# Fitting a minibinder to a Lactobacillus aggregation promoting factor

The site on this Lactobacillus surface protein, aggregation promoting factor, poses a problem of mixed chemistry. Its helices present leucines and aromatic rings, with acidic residues on one side and arginines on the other. A binder has to cover the greasy surface without depriving the neighbouring polar groups of partners.

Target sequence, possibly one domain of the protein: MYLPQNEDLSLLFTALYTAHSGISNSQYRKYYGRLSASERAAKLWIAKRESGYNYHARNGKYYGRFQLDSSYLHGNYSVANQERTADRYVKGRYGSWAAAKRFWLAHNLY

Starting binder, 63 residues: DPYDDAVDFFTDDELIMLARLAIRKRKATGGNLSPEEQEIFRSIKRALRRRGLAEELRALEAA

Structure prediction before any mutation:
Amino acid sequence: MYLPQNEDLSLLFTALYTAHSGISNSQYRKYYGRLSASERAAKLWIAKRESGYNYHARNGKYYGRFQLDSSYLHGNYSVANQERTADRYVKGRYGSWAAAKRFWLAHNLY
Amino acid sequence: DPYDDAVDFFTDDELIMLARLAIRKRKATGGNLSPEEQEIFRSIKRALRRRGLAEELRALEAA
């Protein structure tokens, strides 16, 4: 889980609430709750940096919570497809969300 | 309570993490959470109890 320095309970509460926005409890468990703590923290870190957790964010050809190339979504912009596509892309390219975060820190993108 | 609805979205381990942070901050500040933080912590504790995690909460408070 992403944790800011000199943690503020109100700020962490708000960040977690925002991370749950636009996704059902069962979907959050499926795509985040089943990850290890370190993998979930890295995935949420990237989602925050890419879109502020927004499943509807657009920036040119990039779309959604993870700012994937929209062609990877094949016309399906649903929460489930964004989550599956991001997990597949990250596993295929970096092997893990932790590795994707390390790449992001080095290059300001993933 | 405005925080009770929000805490129902959180996973069990997220609730435990928030409770641990609240307890740590209270110890670090000499027992003084802000009024908003107290409301948040009360909602977190109610959620943990509703989920059957009262013993985990007691263990955190005892540590």

All structures here are computed, and every outcome is a prediction from a modelled interface, not a measurement.

The binder initially meets the target with three helices and a loop. Each candidate makes two replacements in the parent sequence, the best design up to that point, and is compared with it. Replacements always refer to the binder.

## 1. D13F/L18P

With D13F/L18P, computed binding goes down. In the second helix of the parent sequence, D13 forms a salt bridge with target R40, and L18 lies among target L9, L12, F13 and L16. The candidate has no reliable pose. Phenylalanine cannot pair charges, and proline lacks the backbone NH that a helix needs, so either replacement could be responsible.

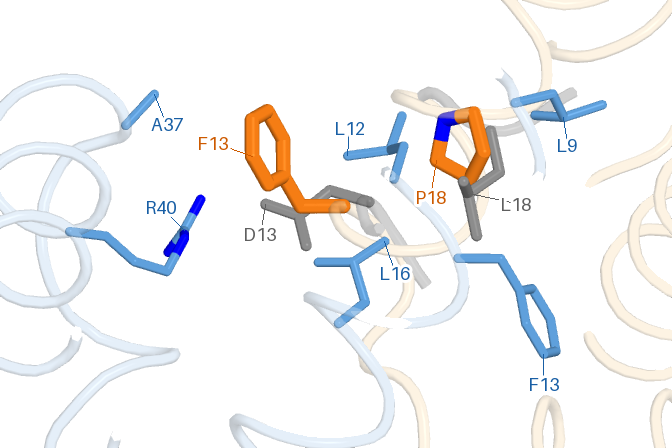
L18P and D13F near target L9, L12, F13, L16 and R40, with old side chains gray, new ones orange and target residues blue. Each close-up shows one of several predicted models, with close polar atoms joined by dashes; the text goes by what most predictions agree on, which may be fewer bonds.

## 2. E14P/R24E

Computed binding goes down sharply for E14P/R24E. Binder E14 normally rests against target L16 and Y28 and hydrogen-bonds to target H20 and Y28, while binder R24 pairs with target E7. The model cannot place this candidate with confidence. Proline gives up those side-chain hydrogen bonds, and glutamate at 24 would turn an attraction into a repulsion.

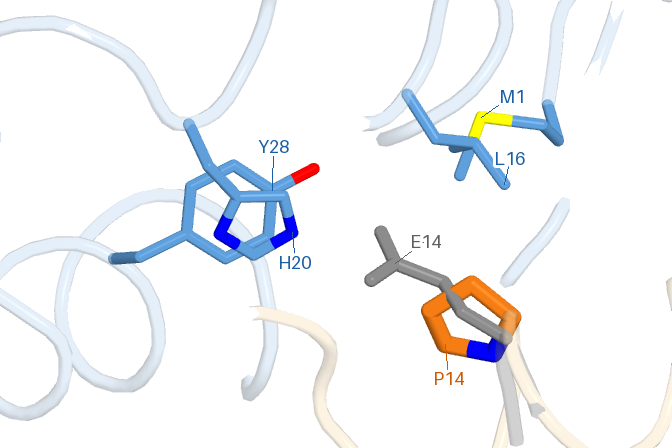
E14P laid onto the earlier design's pose, beside target L16, H20 and Y28.

## 3. A22G/I40Q

A22G/I40Q makes computed binding go up. In the second helix, A22 leans on target L9, which glycine only grazes. In the third, Q40 keeps isoleucine's contacts with target S10 and F13 but releases L9, and binder I44 now reaches target F13. Less bulk around target L9 may let the helices settle differently, though neither replacement can be credited alone. This becomes the parent sequence.

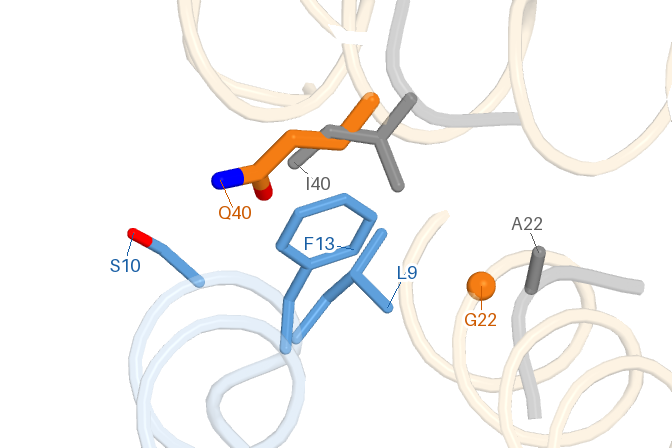
I40Q and A22G with target L9, S10 and F13.

## 4. E14Q/R24I

For E14Q/R24I, computed binding goes down steeply. No dependable pose emerges. R24 by now only brushes target Q5 and E7, so suspicion falls on position 14. Glutamine has nearly glutamate's shape, but it is neutral and swaps an accepting oxygen for a donating NH2, which may suit target H20 and Y28 less well.

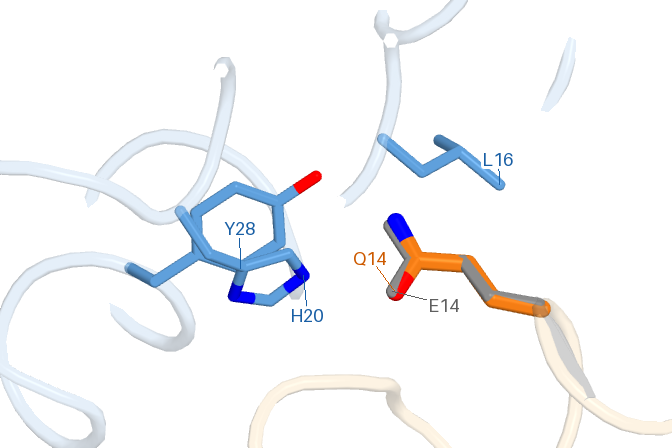
E14Q superimposed on the earlier design's pose, with target L16, H20 and Y28.

## 5. F9M/L21V

Computed binding goes up with F9M/L21V. At the end of the first helix, methionine takes over phenylalanine's contacts with target Y17 and H20. The hydrogen bond to H20 survives, since it comes from the binder's backbone. In the second helix, the shorter V21 loses target N6 but retains E7, L9 and L12. These small differences do not explain the gain. Both replacements enter the parent sequence.

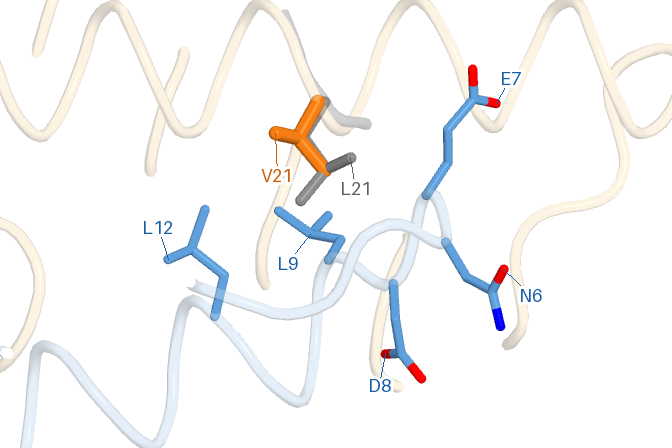
L21V beside target N6, E7, L9 and L12.

## 6. R42E/E55D

R42E/E55D leaves computed binding essentially unchanged. These positions, in the third and fourth helices, make no lasting contact with the target before or after. That probably explains why even a charge reversal is tolerated. The parent sequence stays as it is.

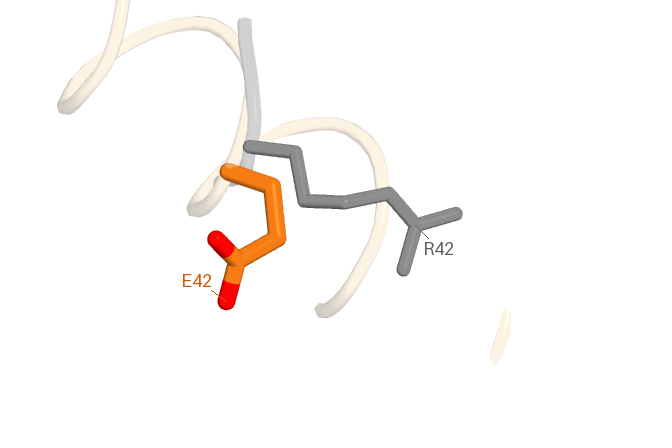
R42E, with no target residue close enough to be drawn.

## 7. F10G/K25R

With F10G/K25R, computed binding goes down heavily. From the loop after the first helix, binder F10 touches target F13, L16, Y17 and H20, whereas binder K25 only skims target D8 and L9. The candidate's placement is uncertain. K25R conserves charge, so the likelier cause is glycine, which removes a well-surrounded ring and loosens the loop.

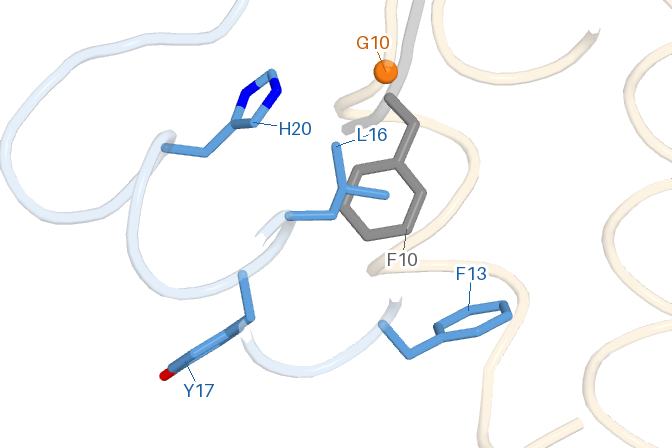
F10G among target F13, L16, Y17 and H20.

## 8. M9F/Q40F

Computed binding goes down a long way for M9F/Q40F. Yet F9 meets target Y17 and H20 as methionine does, backbone hydrogen bond included, and F40 meets target S10 and F13 as glutamine does. The contacts leave the loss unexplained. One replacement partly undoes candidate 5 and the other adds a rigid ring, but their effects cannot be separated.

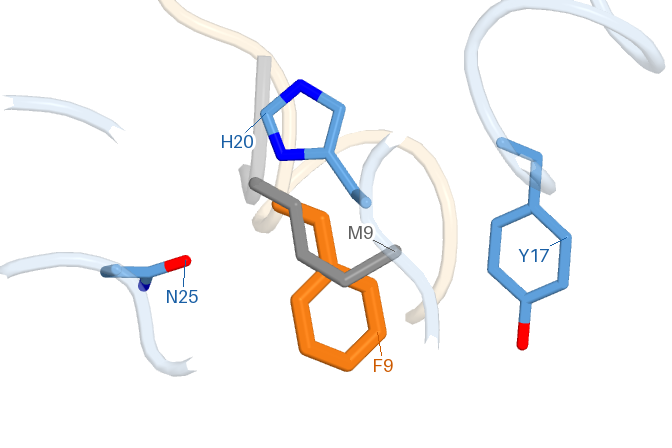
M9F next to target Y17, H20 and N25.

## 9. A6Q/G22I

A6Q/G22I sends computed binding down. In the first helix, Q6 keeps alanine's contacts with target F13 and Y17. I22 presses on target L9, but binder L18 and V21 lose that residue, and binder I44 loses target F13. The branched side chain may act as a wedge, making a contact of its own at its neighbours' expense.

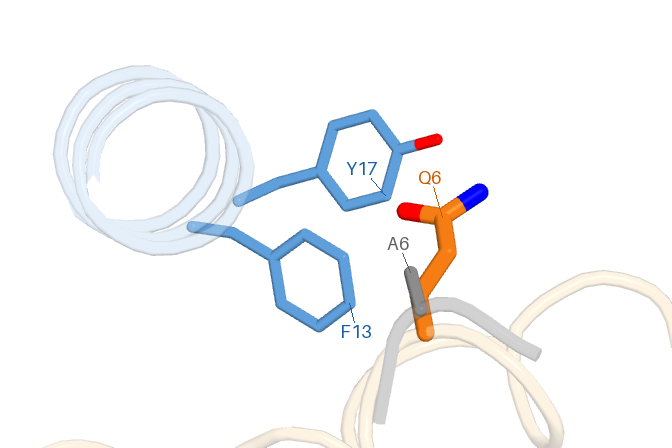
A6Q beside target F13 and Y17.

## 10. M17I/I44Y

Computed binding also goes down with M17I/I44Y. In the second helix, M17 reaches target M1 and L12, while isoleucine only just meets L12. Y44 adds target L9 to the existing F13 contact. Meanwhile binder V7 loses target F13, and binder L18 loses both L9 and F13. The larger ring may crowd this patch, although isoleucine's shorter reach could also matter.

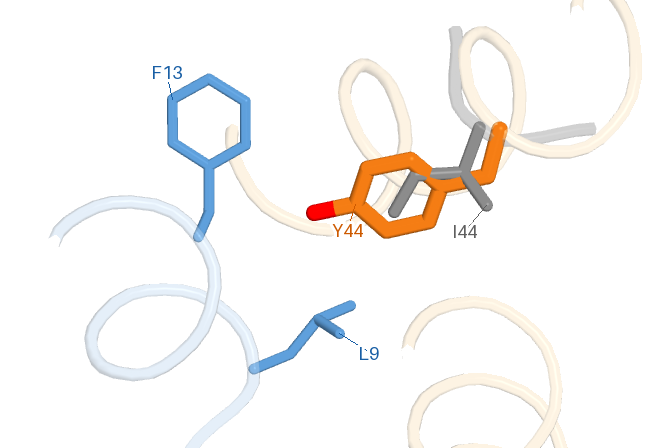
I44Y with target L9 and F13.

## 11. M9N/L18Q

The pair M9N/L18Q takes computed binding far down. N9 loses target Y17 and the backbone hydrogen bond, making only glancing contact with target H20 and N25. Q18 stays among target L12, F13 and L16 but lets go of L9. Both replacements put amides where nonpolar side chains served, and burying an amide costs hydrogen bonds to water that a greasy surface cannot repay.

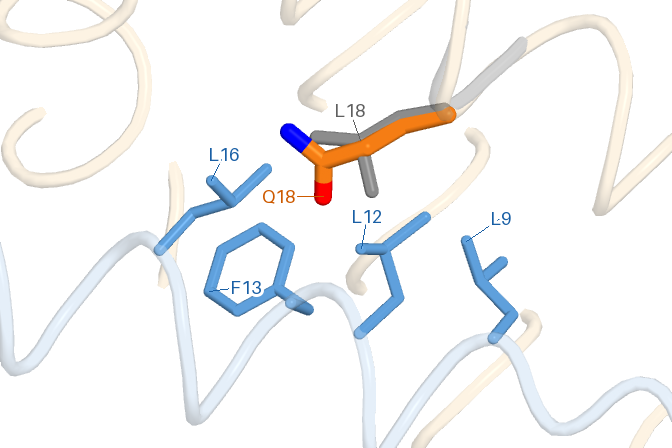
L18Q among target L9, L12, F13 and L16, with the old binder laid onto the new pose.

## 12. E14R/M17K

For E14R/M17K, computed binding goes down markedly. The model finds no convincing arrangement. Arginine cannot accept hydrogen bonds as E14 can from target H20 and Y28, and lysine puts a charge where methionine touches target M1 and L12. Both also bring positive charge toward the side of the site bearing target R40, which may add repulsion.

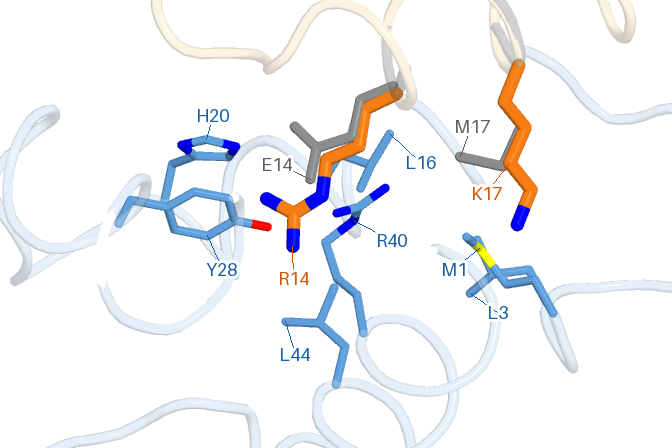
E14R and M17K overlaid on the earlier design's pose, near target M1, L16, H20, Y28 and R40.

## 13. F10P/F41M

Computed binding goes down greatly with F10P/F41M. Proline keeps only a faint touch on target H20, abandoning F13, L16 and Y17. In the third helix, M41 meets target L9 more fully than phenylalanine does, which evidently does not compensate. Together with candidate 7, this suggests that position 10 needs a large hydrophobic side chain.

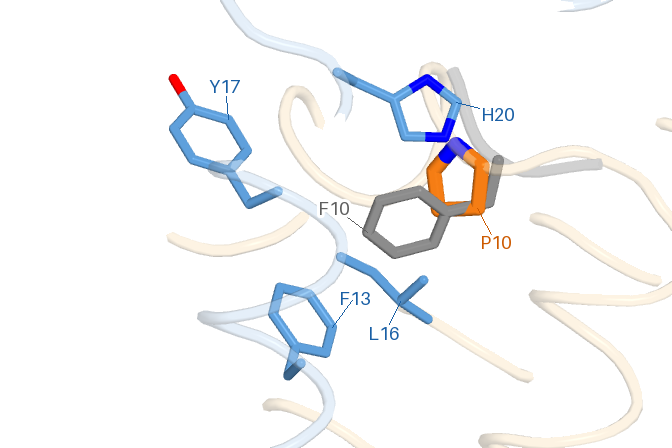
F10P with target F13, L16, Y17 and H20.

## 14. T11L/F41L

With T11L/F41L, computed binding goes up substantially. In the loop, T11 touches target Y28, and leucine extends to target R40 as well. Binder E14 also gains a salt bridge with R40. Leucine may steady the arginine's hydrocarbon stem, positioning its charged tip for the glutamate. Position 41 only grazes target L9 either way, so the contacts point toward T11L. Both replacements join the parent sequence.

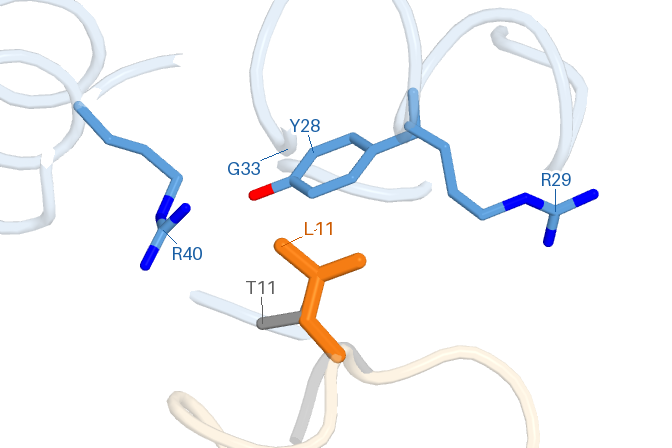
T11L beside target Y28, R29, G33 and R40.

## 15. V7A/L41F

Computed binding holds about level for V7A/L41F. Alanine in the first helix has a weaker touch on target F13 than valine, F41 remains at the fringe of target L9, and binder E36 gains a hydrogen bond to target S10. Restoring F41 at no evident cost supports T11L as the main contributor in candidate 14, although V7A could mask an effect. The parent sequence is retained.

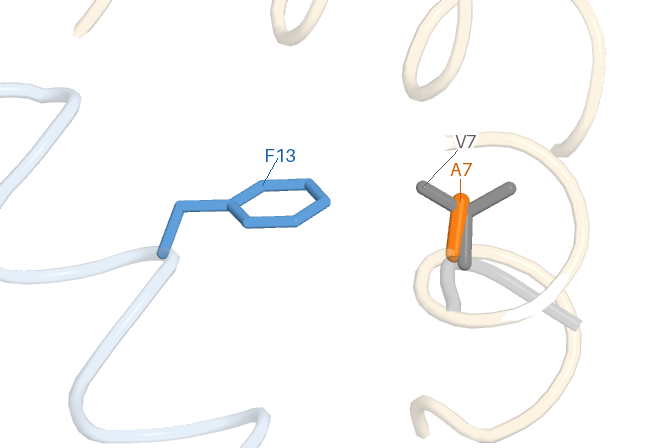
V7A next to target F13.

## 16. M9R/E14V

M9R/E14V drives computed binding far down. No trustworthy pose is found. Valine can supply neither E14's hydrogen bonds to target H20 and Y28 nor its salt bridge to target R40. Arginine, meanwhile, introduces a charge where M9 lies against target Y17 and H20. Either replacement could unsettle this end of the interface.

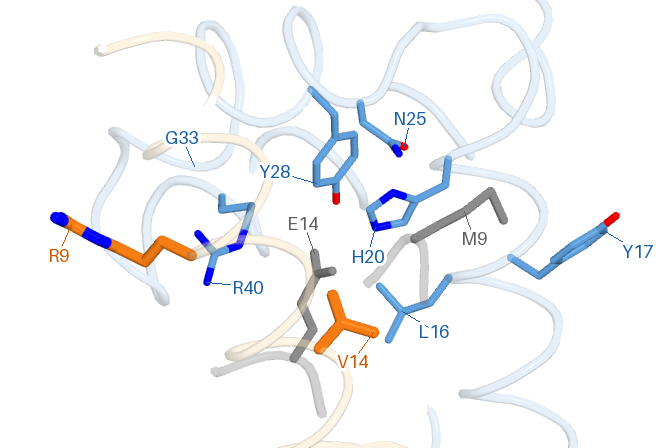
M9R and E14V placed on the earlier design's pose, near target Y17, H20, Y28 and R40.

## 17. G22V/I44G

Computed binding goes down strongly for G22V/I44G. V22 bears on target L9, G44 gives up target F13, and the binder shifts. Binder L11 gains target G33, M17 gains target L16, and K25 hydrogen-bonds to target N6. However, the first helix loses its contacts from A6 to target Y17 and from V7 to target F13, along with M9's backbone hydrogen bond. Added bulk at 22 and lost support at 44 may together tilt the binder.

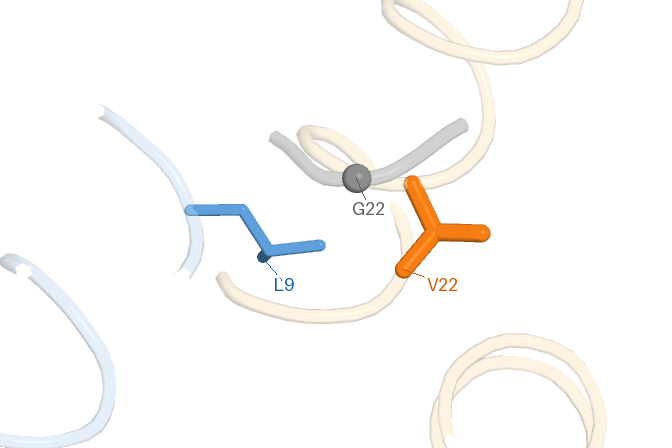
G22V beside target L9.

## What this target wants

The best design is candidate 14, carrying F9M/T11L/L21V/A22G/I40Q/F41L relative to the start. Its predicted binding is far stronger, and its interface is modelled with confidence.

Final sequence: DPYDDAVDMFLDDELIMLARVGIRKRKATGGNLSPEEQEQLRSIKRALRRRGLAEELRALEAA

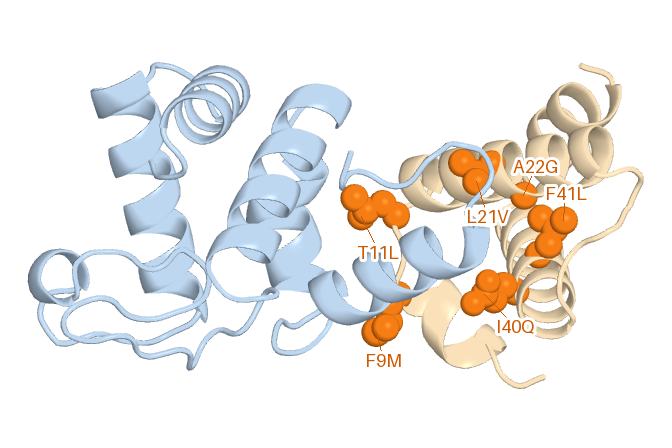
The whole final complex, with the target pale blue, the binder pale orange and side chains that differ from the start as orange spheres.

The predictions favor a nonpolar cover over target L9, L12, F13, L16 and Y17. Binder F10 supplies a large ring and L18 a helix-compatible aliphatic chain, supported by Y3, A6, V7, V21 and I44. Flexible, nonpolar M9 lies against target Y17 and H20 while its backbone hydrogen-bonds to H20.

At the polar edge, they favor glutamate at binder position 14, which engages target H20, Y28 and R40. Every candidate that replaces it loses a reliable pose. Beside it, acidic D13 also pairs with target R40, and hydrophobic L11 spans target Y28 and R40.

Around target L9, S10 and F13, the predictions favor restraint in size, with glycine at binder position 22, valine at 21 and glutamine at 40. They disfavor candidates with branched side chains at 22, rings at 40 or 44, amides or charge at 9, an amide at 18, glycine or proline at 10, and proline in the second helix. Binder positions 7, 41, 42 and 55 appear more forgiving. Because every replacement comes with a partner, these preferences remain inferences, firmest where several candidates agree.